# Reading a minibinder's interface with PqqD

The target is coenzyme PQQ synthesis protein D (PqqD) from Nocardia, or possibly one domain of it. Its binding site consists mostly of beta strands, bordered by loops and helices, and mixes hydrophobic side chains with charged ones.

Target sequence: MSALTENLTAVVALRPHAVARVTNAGLTMLFDRAKGVMYELNESASTVVGLLAQEPRSLQDIIDALYSEFDGPQEEIAADIQAFIDEFATAGLLTVDAP

The starting minibinder, 83 residues long: SILELSKDEKLSGYAMEMPGIDENGEEFLDPEFIEEMKQILIELKEKAGFKPYTEEEAKEIVEMMKKVALKNYKEALEKAKNQ

Predicted complex (target, then binder):
Amino acid sequence: MSALTENLTAVVALRPHAVARVTNAGLTMLFDRAKGVMYELNESASTVVGLLAQEPRSLQDIIDALYSEFDGPQEEIAADIQAFIDEFATAGLLTVDAP
Amino acid sequence: SILELSKDEKLSGYAMEMPGIDENGEEFLDPEFIEEMKQILIELKEKAGFKPYTEEEAKEIVEMMKKVALKNYKEALEKAKNQ
Repeated sequence: MSALTENLTAVVALRPHAVARVTNAGLTMLFDRAKGVMYELNESASTVVGLLAQEPRSLQDIIDALYSEFDGPQEEIAADIQAFIDEFATAGLLTVDAP
Repeated sequence: SILELSKDEKLSGYAMEMPGIDENGEEFLDPEFIEEMKQILIELKEKAGFKPYTEEEAKEIVEMMKKVALKNYKEALEKAKNQ
């Protein structure tokens, strides 16, 4: 877990080469145009990426959105989101910018 | 329906290579290439231990791949014109 993903005011954005598309069945496919790789996202990761496809979001805003849509301990939801953001930022699909 | 992030599911994805994305999109004009890509997607998802895509799902995803490849091609062409 990087120090930036522990900062809830950090702004998360999709990189320009990361393209999200939703199928008729509700699957979210995330395309990495630079590496020629695609990801099939599960429902909660689809929610996160769906928010970012609209506009950049603070990490807090992402976490709050998932709290409202998913059941579970809030600490686990926040930790899962932080881990996902860290993983995909490391893969070069997201940016995380502290103010 | 209600999902539980902490119980059975992590935020995740699985990666698949997309042939043609970094080359050119002209292969996506060939119906035999489209059919091959659909079968590859179905096989890869099944090989990864998931329920395979239906034919319709695979077709839809290949159309998305085509659009991404054509976008890459168009942007590369515009860069070449401006240099």

All structures and binding effects described here are predicted by computation, and none has been measured. Each step mutates the working design, meaning the best variant so far, and is compared with it. Target residues are always marked as such; all others belong to the binder.

## The binder's strands and the contacts with target E40

Step 1. What does I2->K/S12->G do in the binder's opening loop and second strand?

Result: The pair comes out ahead in the prediction and joins the working design. I2 only grazes target D71, while K2, S12 and G12 have no lasting partner. Elsewhere, M64 gains contact with target V22, but the mutated residues' own contacts don't explain the improvement.

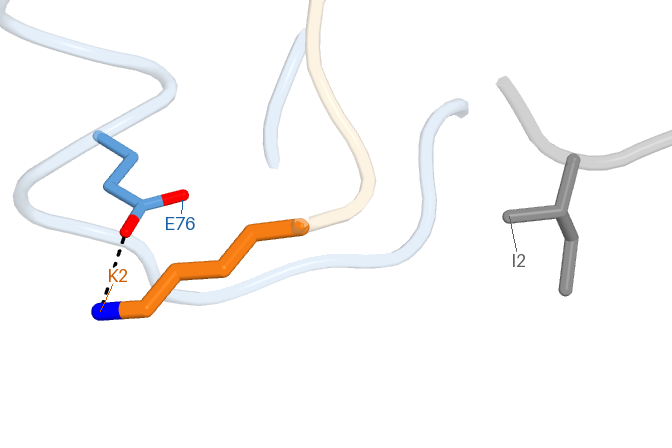
I2->K near target E76, with the old binder laid onto the new pose, the old side chain gray, the new one orange and the target blue. In every panel, a dashed line is a polar contact in that particular model; some don't hold up in repeat predictions, and the text doesn't count them.

Step 2. How does K2->F/K45->Y, trading two lysines for aromatic rings, fare?

Result: It is a large predicted loss, and the binder can no longer be placed reliably. K2 has no stable contact to lose, but K45, in the second helix, forms a salt bridge with target E40. Tyrosine cannot supply that positive charge, which makes K45->Y the likelier cause, though neither mutation is isolated.

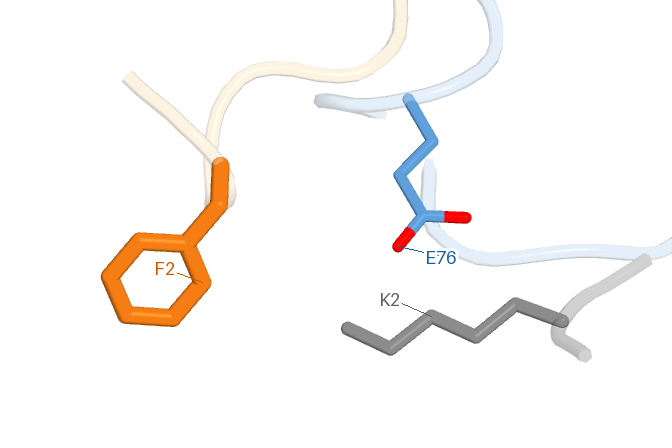
K2->F near target E76, overlaid on the earlier pose.

Step 3. What follows from K7->A/Y53->R, in the first strand and a loop?

Result: The variant is predicted to bind far worse, and its position is uncertain. K7 has no regular partner, whereas Y53 hydrogen bonds to target E40. Arginine could in principle pair with glutamate, so tyrosine's shape may matter here, although K7->A could also contribute.

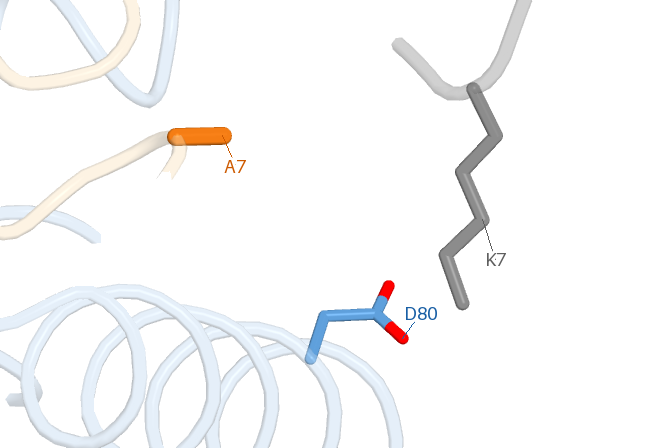
K7->A near target D80, overlaid on the earlier pose.

Step 4. What about L5->T/G13->E, one mutation in each strand?

Result: This comes out behind in the prediction, with no dependable binding geometry. Beforehand, L5 just brushes target N42 and G13 has no consistent contact, so the contacts leave the loss unexplained.

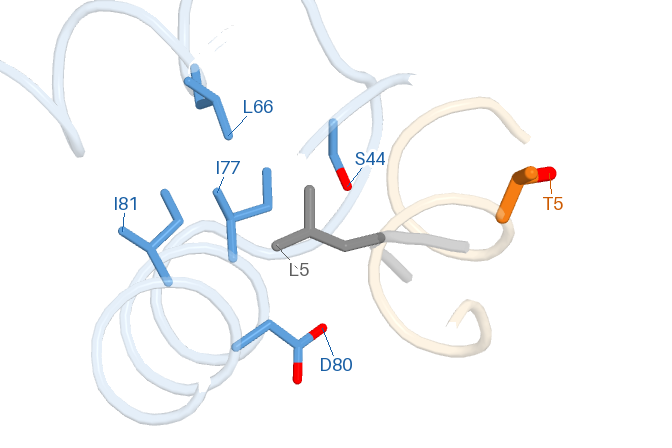
L5->T with target S44, L66, I77, D80 and I81, overlaid on the earlier pose.

Step 5. How does the second strand respond to A15->D/M16->Y?

Result: Predicted binding falls sharply, and no clear pose emerges. In the working design, A15 rests against target Y39 and M16 lightly meets target M38. A charged aspartate may be costly against the aromatic ring, or the bulkier Y16 may crowd its neighbours.

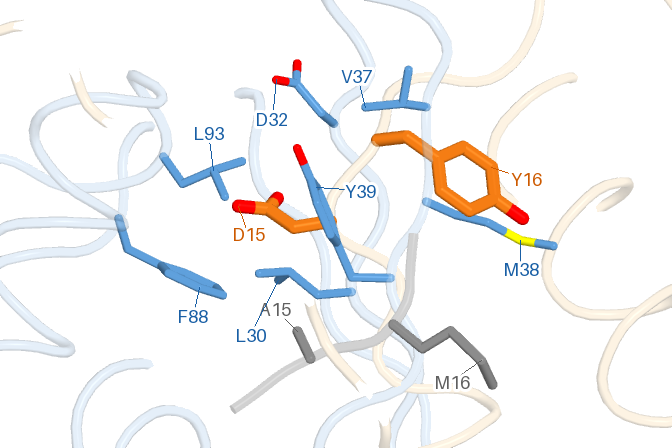
A15->D/M16->Y among target residues including V37, M38 and Y39, overlaid on the earlier pose.

## The third helix, from target N24 to R33

Step 6. What happens with E60->A alone?

Result: A large predicted loss follows, leaving the binder's placement unresolved. E60 lies against target T23 and N24 and hydrogen bonds to the latter's backbone. Alanine's short side chain cannot hydrogen bond, suggesting that this target loop needs a partner with reach and polarity.

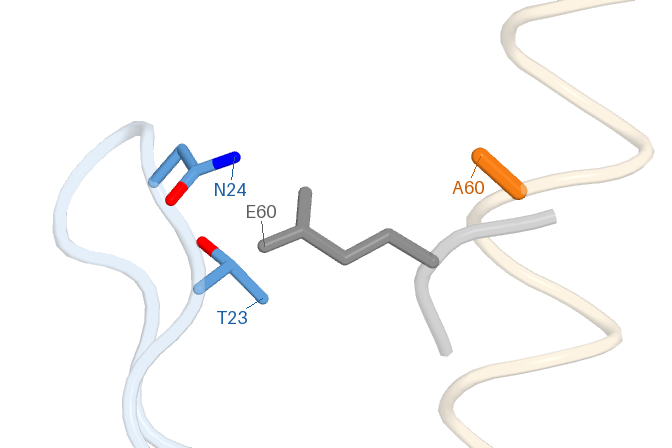
E60->A beside target T23 and N24, overlaid on the earlier pose.

Step 7. What does the charge reversal K67->E do?

Result: It is predicted to bind better, and E67 is carried forward. K67 has no persistent contact, but E67 forms a salt bridge with target R21, so complementary charge is a plausible reason. The pose also shifts, and G12 gains a backbone hydrogen bond with target N42.

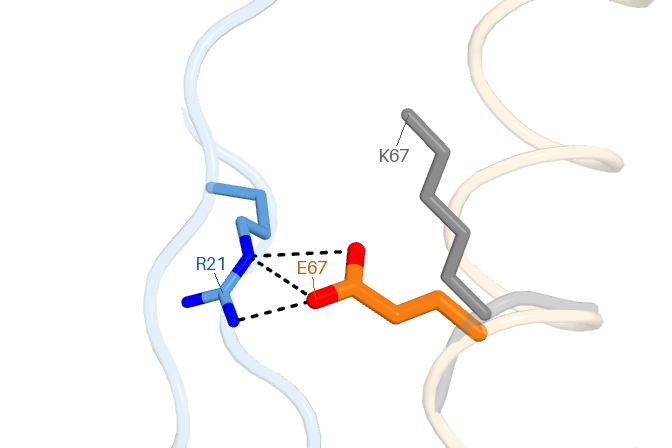
K67->E beside target R21.

Step 8. How do the larger side chains of I21->Y/N72->W fare?

Result: They bring a predicted loss. In its loop, Y21 keeps isoleucine's contact with target G36 and also reaches target R33. W72 still leans on that arginine but gives up asparagine's hydrogen bonds to its backbone and side chain, which the added bulk may not repay. K71 also exchanges one positive neighbour, target R33, for another, target R21.

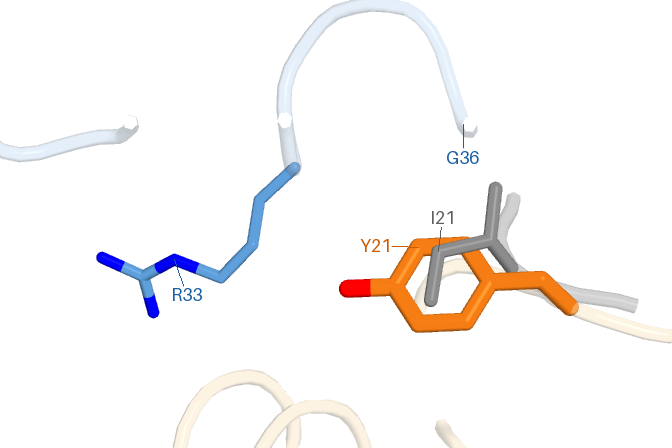
I21->Y beside target R33 and G36.

Step 9. What comes of removing two charges with K10->Q/E75->W?

Result: The variant lands far behind in the prediction. Loop residue K10 only skims target F84, while E75 has a salt bridge with target R33. Neither replacement holds a contact, and N72 loses its bond to that arginine's backbone. Disruption around the arginine seems the stronger explanation, though the mutations are not separated.

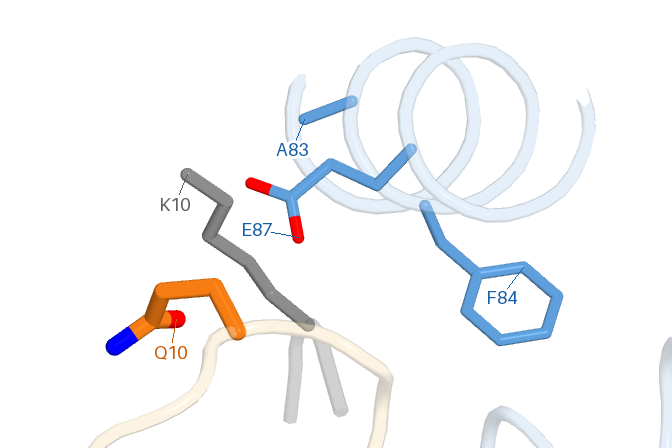
K10->Q near target A83, F84 and E87.

Step 10. What does an acid do mid-helix, in V68->D?

Result: Binding is predicted to be much worse. V68 nestles against target F31 and R33. D68 makes a salt bridge with the arginine but loses that packing, and N72 loses its bond to the arginine's backbone. Hydrophobic cover for the aromatic ring appears to be worth more than another charge pair.

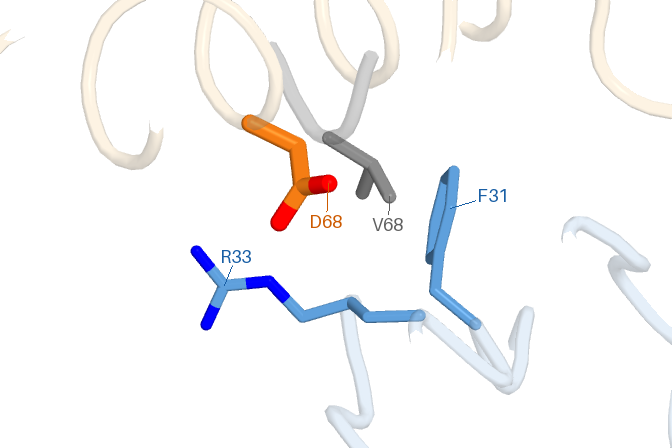
V68->D beside target F31 and R33.

Step 11. What happens when N72->G removes a side chain?

Result: The prediction puts it behind. N72's hydrogen bonds to target R33 give way to a faint touch, and K71 stops resting against that residue. Both glycine and the earlier tryptophan forfeit these bonds, which supports their importance. Glycine may also loosen the helix.

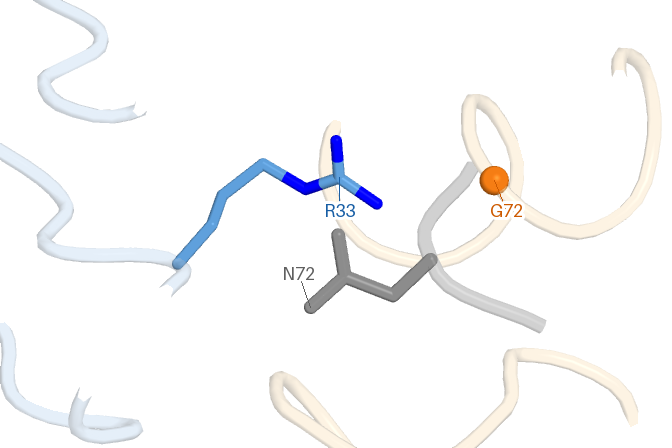
N72->G beside target R33.

Step 12. How does L5->S/E60->H compare?

Result: It is a predicted loss. Neither L5 nor S5 engages the target consistently here. H60 preserves the packing against target T23 and N24 and the bond to the latter's backbone, but drops E60's additional hydrogen bond to that asparagine. M64 also loses target V22. Partial mimicry of glutamate may explain why the setback is smaller than with alanine.

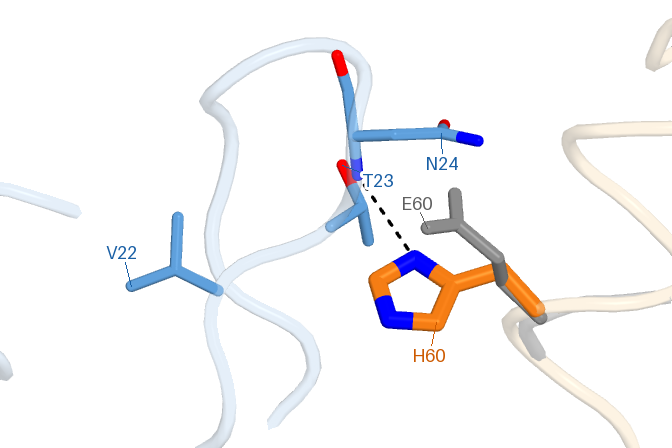
E60->H beside target V22, T23 and N24.

## The paired strands and the hydrophobic centre

Step 13. What does Y14->F/E36->K do in the second strand and second helix?

Result: This is a predicted gain, and both mutations enter the working design. F14, like Y14, lies against target E40 and pairs with it backbone to backbone, so the hydroxyl looks dispensable. Position 36 has no stable target contact either way. These unchanged contacts don't reveal which mutation helps, or why.

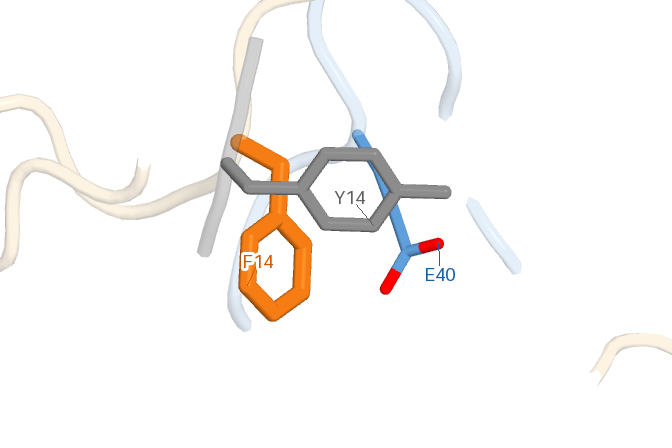
Y14->F beside target E40.

Step 14. What about M16->Y/I61->Q, in the second strand and third helix?

Result: The pair is predicted to bind far worse. Y16 retains methionine's backbone pairing and packing with target M38. I61 touches target M29 and M38, but Q61 keeps only the former. M18 also loses packing against target G36 and V37, and E60 loses a hydrogen bond to target N24. Polar glutamine may suit the methionines poorly, but Y16 appears in step 5's large loss too, so either could be responsible.

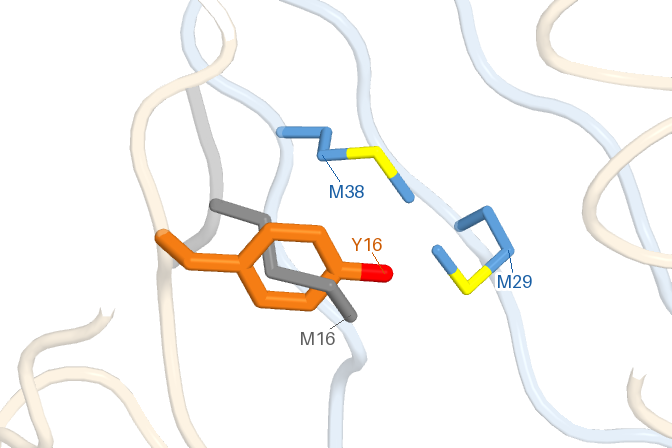
M16->Y beside target M29 and M38.

Step 15. How does L11->Y/M64->L, in a loop and the third helix, fare?

Result: It comes out behind in the prediction. L11 touches target Y39, E87 and F88, whereas Y11 meets target D80, A83 and F84. Hydrogen bonding with target N42 passes from G12 to the backbones of K10 and Y11, and E60 loses a bond to target N24. M64 spans target R21, V22, T23, M29 and F31, but L64 reaches only the arginine and phenylalanine. Leucine's shorter reach is one possible cause.

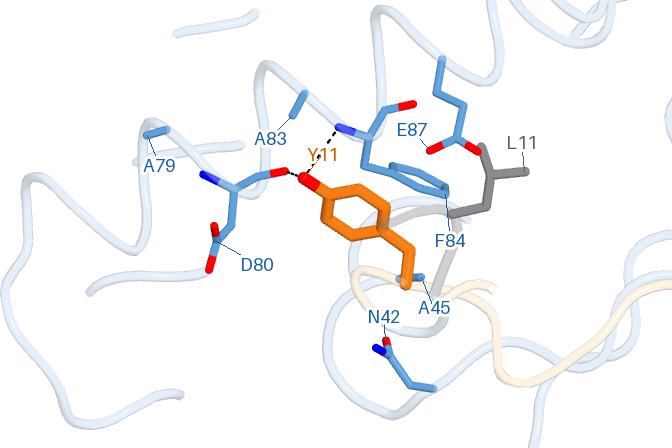
L11->Y among target residues including N42, D80, A83 and F84.

Step 16. What does M64->F do on its own?

Result: The variant is predicted to bind worse. F64 keeps target R21, M29 and F31 and adds target V19, A20 and M38, but leaves target V22 and T23. Elsewhere, I21 gains target F31, L11 loses target E87 and M18 loses target V37. Leucine and phenylalanine abandon the same valine and threonine, suggesting that flexible methionine follows this surface better.

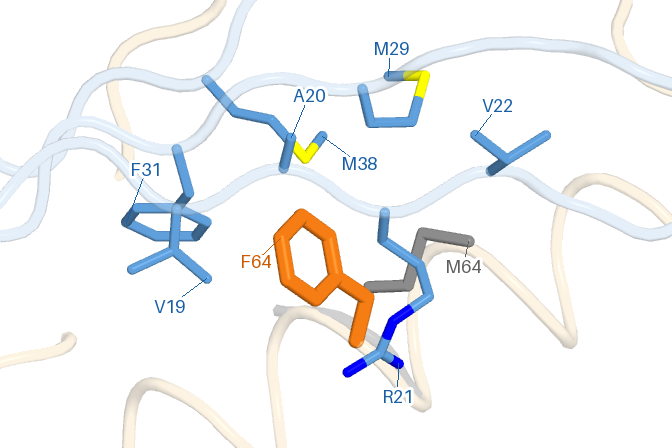
M64->F among target residues including R21, V22, M29 and F31.

## The edges of the site

Step 17. What does the charge reversal K71->E do in the third helix?

Result: It brings a predicted loss. K71 lies against target R33 despite their shared positive charge. E71 hardly reaches the arginine and forms no salt bridge, while G12 loses its backbone bond with target N42. Lysine's packing may outweigh the repulsion.

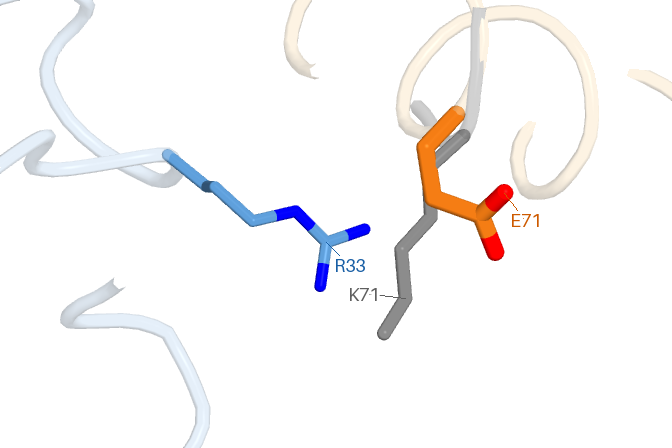
K71->E beside target R33.

Step 18. How does the loop respond to L11->K?

Result: Predicted binding is about level, and the working design keeps L11. Lysine gives up leucine's contacts with target Y39, E87 and F88, but its backbone hydrogen bonds to target N42. The loop seems to have more than one workable arrangement.

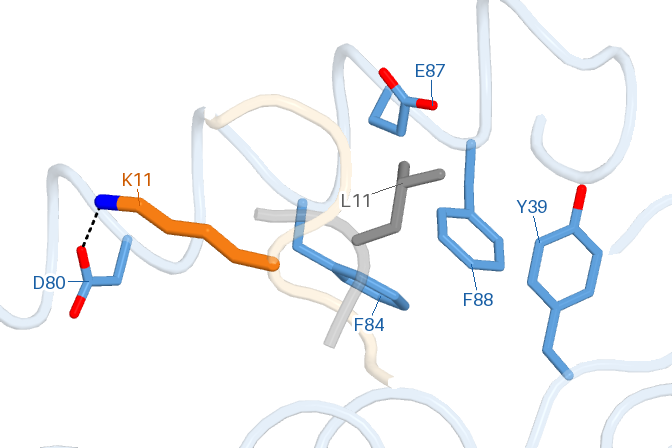
L11->K near target Y39, D80, F84, E87 and F88.

## The whole interface

The best design is the one from step 13, carrying I2->K/S12->G/Y14->F/E36->K/K67->E. It is predicted to bind far better than the start, and its interface is modelled with confidence.

Final sequence: SKLELSKDEKLGGFAMEMPGIDENGEEFLDPEFIEKMKQILIELKEKAGFKPYTEEEAKEIVEMMKEVALKNYKEALEKAKNQ

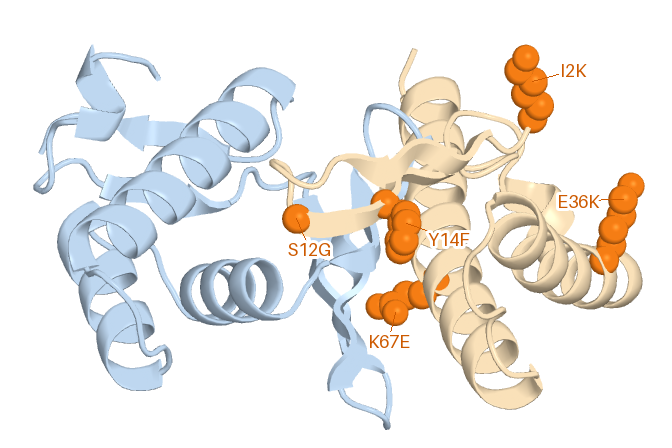
The final complex, with the target pale blue, the binder pale orange and side chains that differ from the start as orange spheres.

The predictions favor a binder that pairs backbones with PqqD, here through G12, F14, M16 and M18 opposite target N42, E40, M38 and G36. They also favor hydrophobic cover for target M29, F31 and M38, supplied by residues including I61, flexible M64 and V68. Single mutations support the last two directly, while the case for I61, M16 and a small A15 against target Y39 rests on paired changes.

Around that centre, the predictions favor well-placed polar partners: E60 for target N24, an acid at 67 for target R21, and hydrogen-bonding N72 for target R33, with K71 alongside. Paired changes also suggest keeping acidic E75 by that arginine, and basic K45 and hydrogen-bonding Y53 by target E40. Position 11 accepts leucine or lysine about equally.

In these models, the things to avoid are stripping the side chain at 60 or 72, putting an aromatic ring at 64, and placing an acid at 68 or 71 merely because a target arginine is near.